Q: The target is the endoribonuclease YoeB from Actinoplanes: MKLSVASSAMEDLEFWATSNPKVLARTIRLIAEITRNPRSGTGKPERLKHVSGEVWSRRITEKDRLVYDIRGDVITVVACRFHYDDH

The starting minibinder is: MKKKTPEEKLEELLELVKKKKFSPAVQRLLKVSLKMVAVNPYFDDEDELPIAMQLPELMKEYYVEKFKLKPEEVKLYEEILEKRLKYLLER

Co-folded model of the target and the binder:
Amino acid sequence: MKLSVASSAMEDLEFWATSNPKVLARTIRLIAEITRNPRSGTGKPERLKHVSGEVWSRRITEKDRLVYDIRGDVITVVACRFHYDDH
Amino acid sequence: MKKKTPEEKLEELLELVKKKKFSPAVQRLLKVSLKMVAVNPYFDDEDELPIAMQLPELMKEYYVEKFKLKPEEVKLYEEILEKRLKYLLER
């Protein structure tokens, strides 16, 4: 599978790189796993039901999720950090 | 007999990055990329290094677009990152 990363997920990766290297390491491991096995593996992979397209999540921490879509042979990572928006 | 951990090697590289007078964007890109390499378990395996380098490459492209990095800045980043990757991956 080919890997793409949205700008929002790039910002999340930057955040983890500066704030929590253990979470960064787990996030990177999960990203590598989804490029090989997008629908199975660690982190309790779940398909998100009420979104358009084929979107999955995997658990990074208690609250943080790796969110990615699968479209053709491309996986796009959309988010890798919980966003408690506007707080 | 002292064996440096990946964390100790990373700290050395980050101090060297601080001492150089790079632009703020290049300095941040180097710090982020070096941390991604240091914590990624696939960077410990030369056979998997091409996969492990996908994220640093995508991060570089993100920075080029976001901060309008000049070609000379990109070349400098690539030279430094390549040298430091070899250092981090040595056992």

A: Nothing here is measured; all structures and effects on binding are computed predictions.

Q: The first trial makes Y42Q, M59A, Y62W and Y63N in the binder. On the target, Tyr42 touches Ala32 and hydrogen-bonds to Arg36, Met59 meets Met10 and Glu14, Tyr62 meets Ser7 and Met10, and Tyr63 hydrogen-bonds to Glu14. Would this variant hurt the binder's grip?

A: Yes, predicted binding weakens sharply, and no reliable complex emerges. Shrinking several contact residues probably removes too much packing, though no single substitution can be blamed.

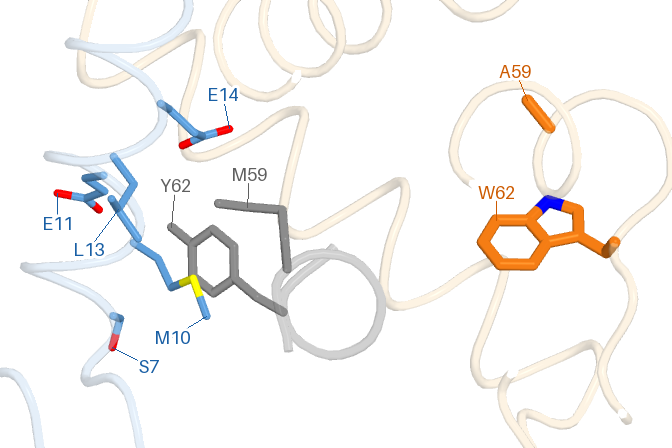
Y62W and M59A overlaid on the earlier pose near target Ser7, Met10 and Glu14, with old side chains gray, new ones orange and target residues blue. Only one of the repeated predictions is pictured each time, with dashes for its possible hydrogen bonds; the text goes by what most predictions agree on, which may be fewer bonds.

Q: Next come V39S and E48V. Loop residue Val39 rests on target Leu24 and Ala25, while Glu48, in helix 3, grazes Arg36. Predict the consequence for target engagement.

A: Probably stronger engagement, and this becomes the working design. Ser39 keeps Ala25, and Val48 packs against target Arg29, plausibly suiting its hydrocarbon stem. Binder Asp45 gains a salt bridge to that arginine, and Ile51 reaches target Leu3 and Ile31.

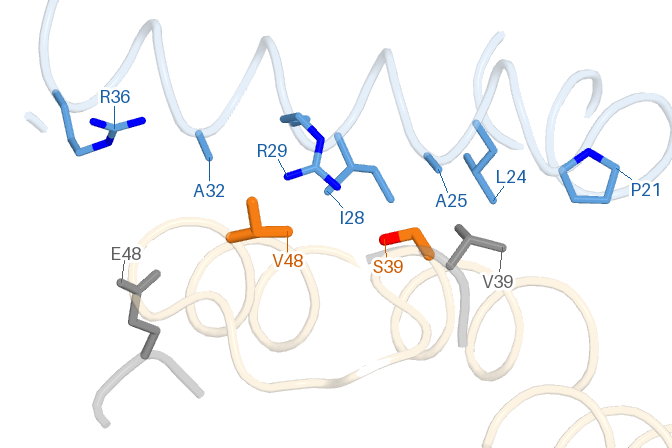
V39S and E48V beside target Leu24, Ala25, Arg29 and Arg36.

Q: In helix 3, Leu58 touches target Leu3, and Tyr62 now also hydrogen-bonds to target Glu11. Hypothetically, would L58F with Y62F make binding worse or better?

A: Neither, by prediction, so both are dropped. Phe58 spreads across target Leu3, Ser4, Val5 and Met10, but Phe62 lacks the hydrogen-bonding hydroxyl, and binder Asp45 loses its salt bridge. Gains and losses may cancel.

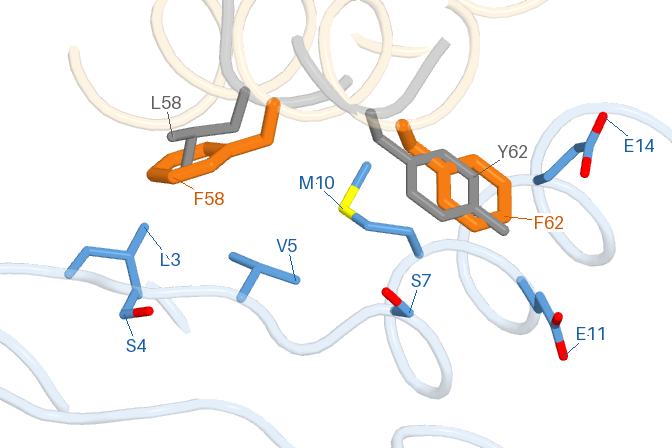
L58F and Y62F near target Leu3, Val5, Met10 and Glu11.

Q: Take M36W, D45Y, D47Y and M59S. Met36, in helix 2, contacts target Leu24 and Ile28, loop residues Asp45 and Asp47 pair with target Arg29 and Arg36, and Met59 covers Met10 and Glu14. Would these hurt the grip?

A: Yes, predicted binding falls steeply, with no dependable docking. Lost charge pairs, lost methionine packing or tryptophan's bulk could each contribute.

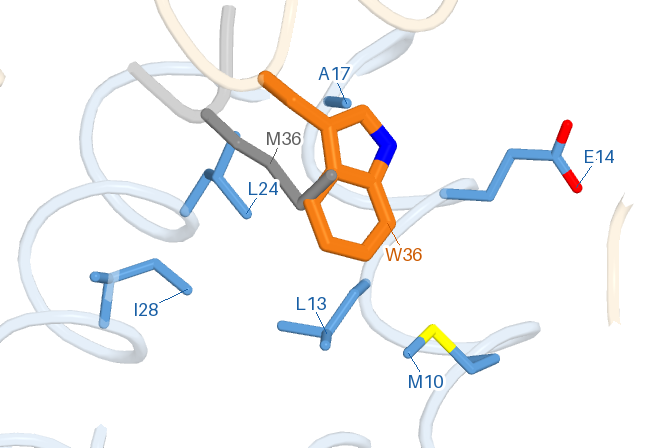
M36W near target Leu13, Leu24 and Ile28.

Q: Now R28H, K35R, Q54Y and K66F. Arg28 and Lys66 only brush target Glu14 and Glu11, Lys35 hydrogen-bonds to target Ala17's backbone, and Gln54 touches target Leu3. Predict the consequence.

A: Probably much weaker engagement; the complex cannot be placed with confidence. Losing positive charge near the target's glutamates may matter, but the cause is unresolved.

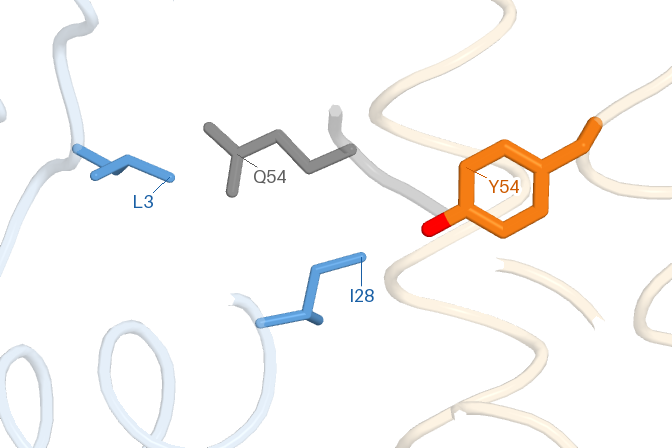
Q54Y overlaid on the earlier pose beside target Leu3 and Ile28.

Q: Hypothetically, would R28N with D47E be worse or better? Arg28 skims target Glu14, and Asp47 forms a salt bridge with target Arg36.

A: Neither in predicted binding, and the working design stays. Asn28 remains peripheral and Glu47 keeps the bridge, suggesting that either acid serves there.

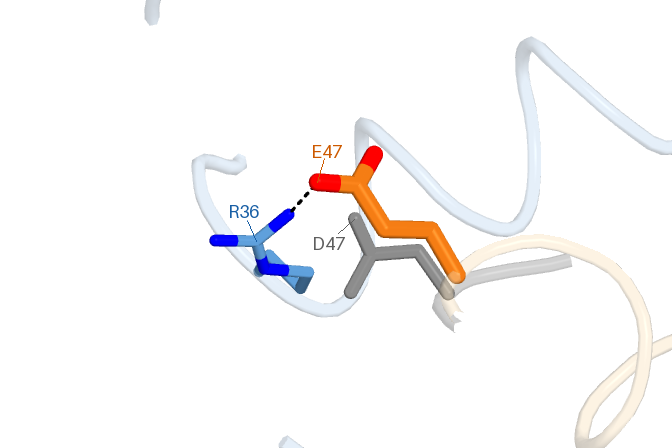
D47E beside target Arg36.

Q: Consider M36F, D45E, I51T and L58F. On the target, Met36 contacts Leu24 and Ile28, Asp45 pairs with Arg29, Ile51 meets Leu3, Ile31 and Ala32, and Leu58 meets Leu3. Would this variant hurt the grip?

A: No, it is predicted to improve it, and all four enter the working design. Phe36 lies against target Met10, Leu13 and Leu24, and Phe58 spans Leu3 through Val5 plus Met10. Thr51 keeps Ile31 and Ala32, while Glu45 has no lasting contact. Broader aromatic packing plausibly outweighs the lost salt bridge, though the credit belongs to the set.

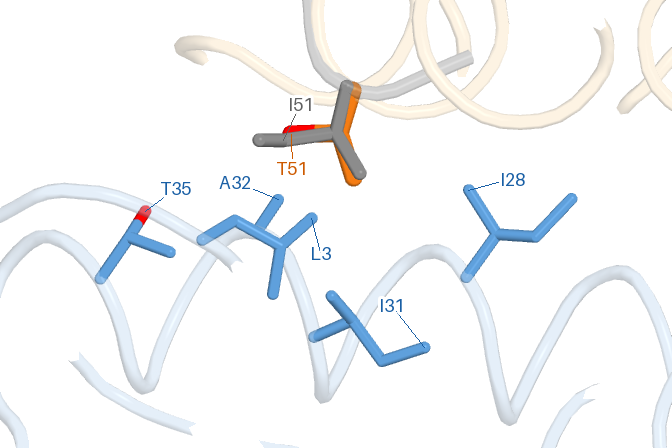
I51T near target Leu3, Ile31 and Ala32.

Q: Next are N40Y, Y42M, E45H and V48L. Asn40 now touches target Ala25 and Val48 touches Arg29; Tyr42 and Glu45 have no stable contact. Predict the consequence.

A: Probably weaker engagement. Tyr40 reaches target Ile28 and Leu48 adds Ala32 and Glu33, but binder Phe36, Thr51 and Phe58 each lose some packing. Added bulk around the loop may disturb the fit elsewhere.

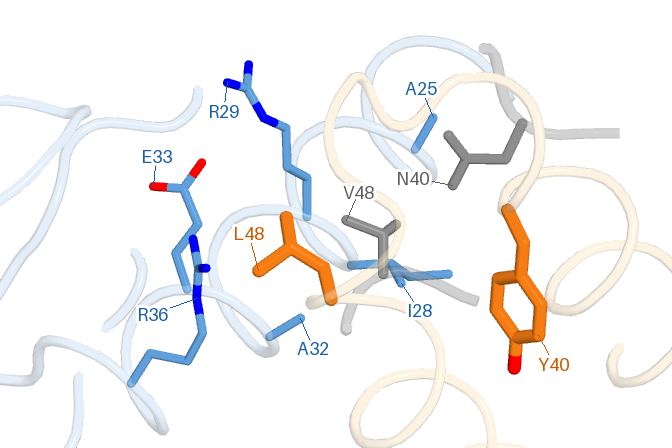
N40Y and V48L near target Ile28, Arg29, Ala32 and Glu33.

Q: Hypothetically, would F36L, D47H, Q54M and F58D be worse or better? Both phenylalanines cover hydrophobic target patches, Asp47 pairs with target Arg36, and Gln54 grazes target Leu3.

A: Far worse in predicted binding, with no trustworthy pose. A carboxylate against target Leu3 and Val5 is a likely liability, alongside the lost rings and charge pair.

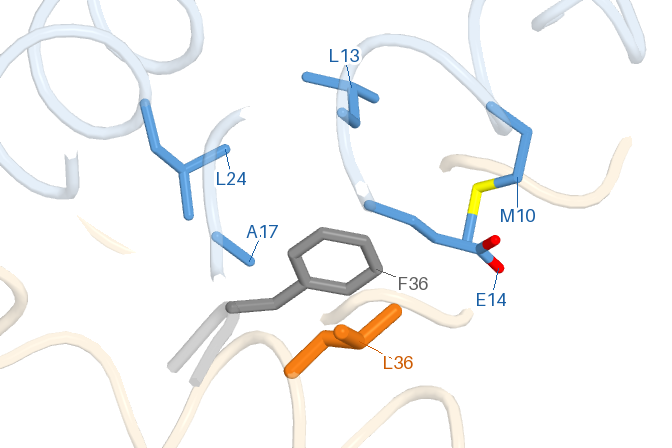
F36L near target Met10, Leu13 and Leu24.

Q: Loop residue Phe43 has no lasting target contact, while Tyr62 sits on target Ser7, Met10 and Glu11. Would F43Y with Y62K hurt the grip?

A: Yes, severely, according to the prediction. The binder shifts, neither new residue holds the target, and binder Asp47 loses packing on Arg36. Lysine probably cannot replace the ring's broad surface, despite the nearby glutamate.

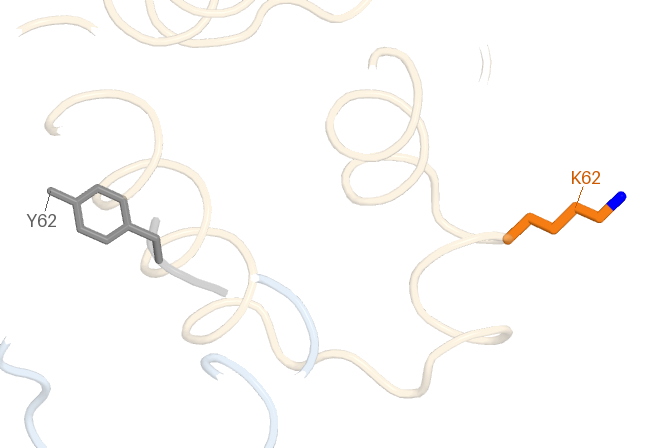
Y62K, with the old binder overlaid on the new pose.

Q: Now K35N, E45D, E46G and F58Y. Lys35 leans on target Ala17, Phe58 covers the target's strand and Met10, and neither loop glutamate makes steady contact. Predict the consequence.

A: Probably much weaker engagement. Yet Asn35 and Tyr58 hydrogen-bond to the target backbone at Ala17 and Leu3, and Tyr58 retains the packing. The contacts don't explain the drop.

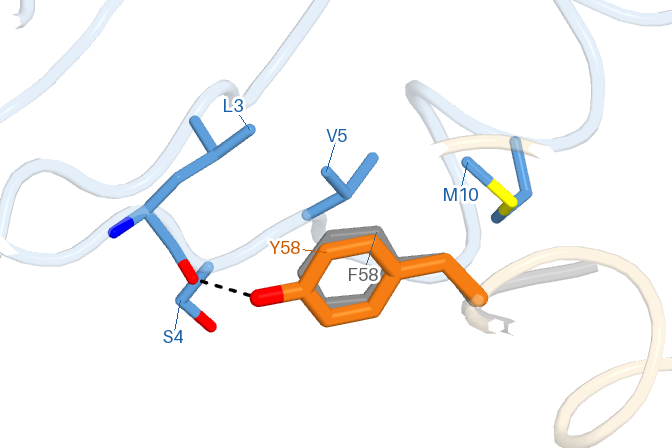
F58Y beside target Leu3, Ser4, Val5 and Met10.

Q: Neither Phe43 nor Tyr77, in helix 4, holds the target. Hypothetically, would F43Y with Y77H be worse or better?

A: Worse, as modelled. Neither replacement engages the target, so any effect is presumably indirect, perhaps through the binder's fold.

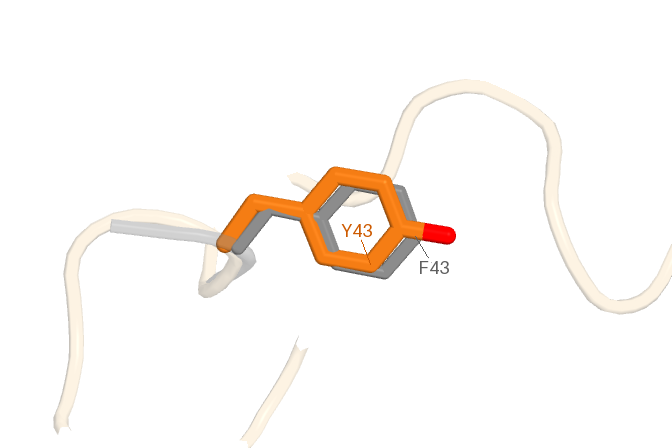
F43Y in the binder.

Q: Loop residue Pro41 now lacks steady contact, and Ala52, in helix 3, just brushes target Ile28. Would P41V with A52Y hurt the grip?

A: Yes, predicted binding drops greatly. Tyr52 packs against Ile28, but binder Val32 and Asn40 lose target Glu14 and Ala25. The ring may wedge the partners apart, or the loop may need proline's stiffness.

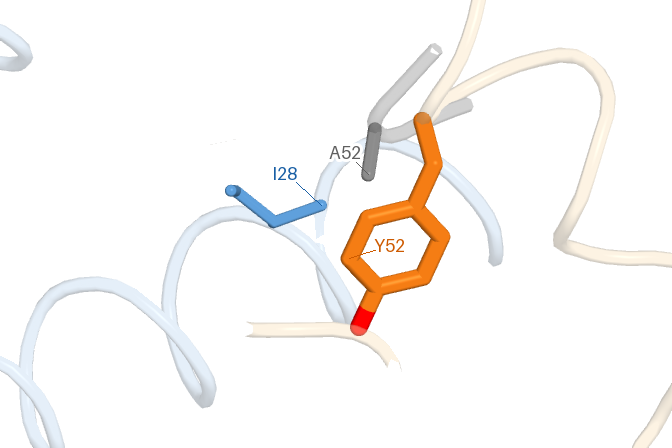
A52Y beside target Ile28.

Q: Take R28Y, E45A, D47N and Y62W. Arg28 grazes target Glu14, Glu45 is unengaged, Asp47 pairs with target Arg36, and Tyr62 hydrogen-bonds to target Glu11. Predict the consequence.

A: Probably much weaker engagement, without a credible docked structure. Asparagine cannot form the salt bridge and tryptophan may fit poorly, but their effects aren't separated.

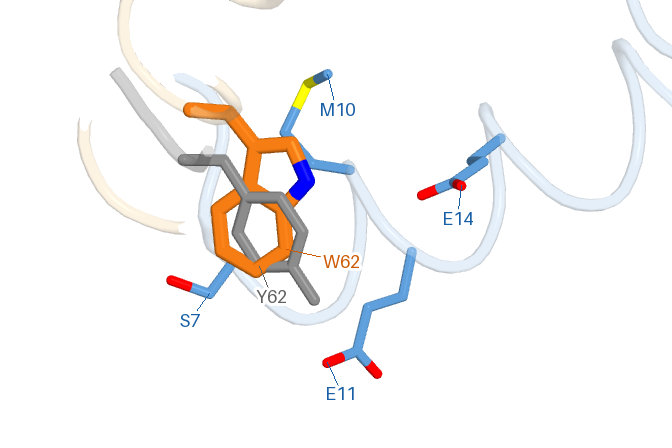
Y62W near target Ser7, Met10, Glu11 and Glu14.

Q: Hypothetically, would F43Y with E90A be worse or better? Neither Phe43 nor Glu90, near the binder's end, keeps a target contact.

A: Neither, in the prediction, so the working design stands. Both positions remain unengaged. F43Y seems tolerated, pointing to Y62K and Y77H as the likelier causes of those earlier losses.

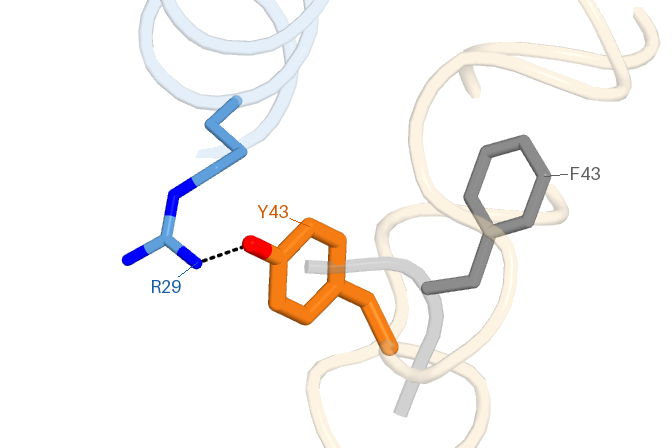
F43Y near target Arg29.

Q: Consider K35P, E45D, T51F and M59F. On the target, Lys35 touches Ala17, Thr51 meets Ile31 and Ala32, and Met59 meets Met10 and Glu14; Glu45 is unengaged. Would these hurt the grip?

A: Yes, predicted binding is far weaker. Both new rings widen their packing and Asp45 pairs with target Arg29, but Pro35 lets go of Ala17, and binder Phe36 loses Met10 and Leu13. Proline may distort helix 2, or the rings may crowd the interface.

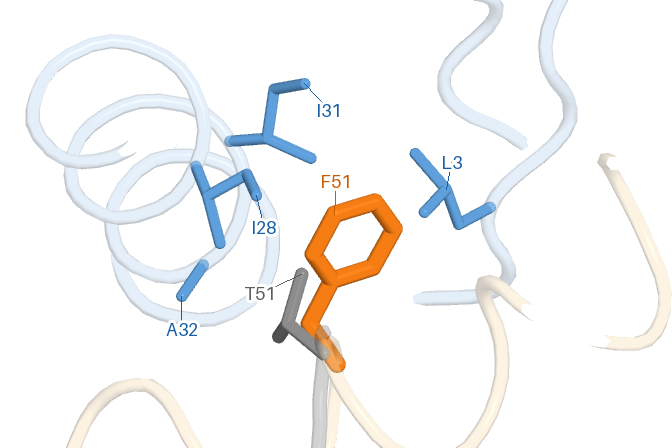
T51F near target Leu3, Ile28, Ile31 and Ala32.

Q: Which design is best overall?

A: The one carrying V39S and E48V, then M36F, D45E, I51T and L58F. It is predicted to bind far better than the start, with a confidently modelled interface: MKKKTPEEKLEELLELVKKKKFSPAVQRLLKVSLKFVASNPYFDEEDVLPTAMQLPEFMKEYYVEKFKLKPEEVKLYEEILEKRLKYLLER

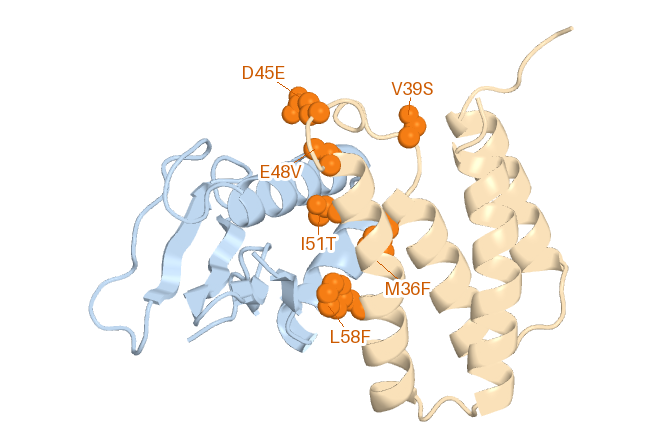
The final complex, with target pale blue, binder pale orange and side chains that differ from the start as orange spheres.

Q: What does this target want from a binder?

A: The predictions favor a hydrophobic center, with binder Phe36 on target Met10, Leu13 and Leu24, Phe58 on the strand from Leu3 to Val5, Leu55 on Ile28, and Met59 on Met10 and Glu14. Modest side chains suit the flank: binder Thr51 against target Ile31 and Ala32, Val48 against Arg29, and Val32 and Lys35 against Ala17. At the edges, they favor binder Tyr62 and Tyr63 hydrogen-bonding to target Glu11 and Glu14, and an acid at binder position 47 facing Arg36.

They disfavor variants with charge at binder position 58 or 62, a small residue at 59, proline in helix 2, or large rings at 40, 51 or 52. Because substitutions came in groups, these warnings remain inferences. Extra contacts often accompany weaker predicted binding when existing packing is lost.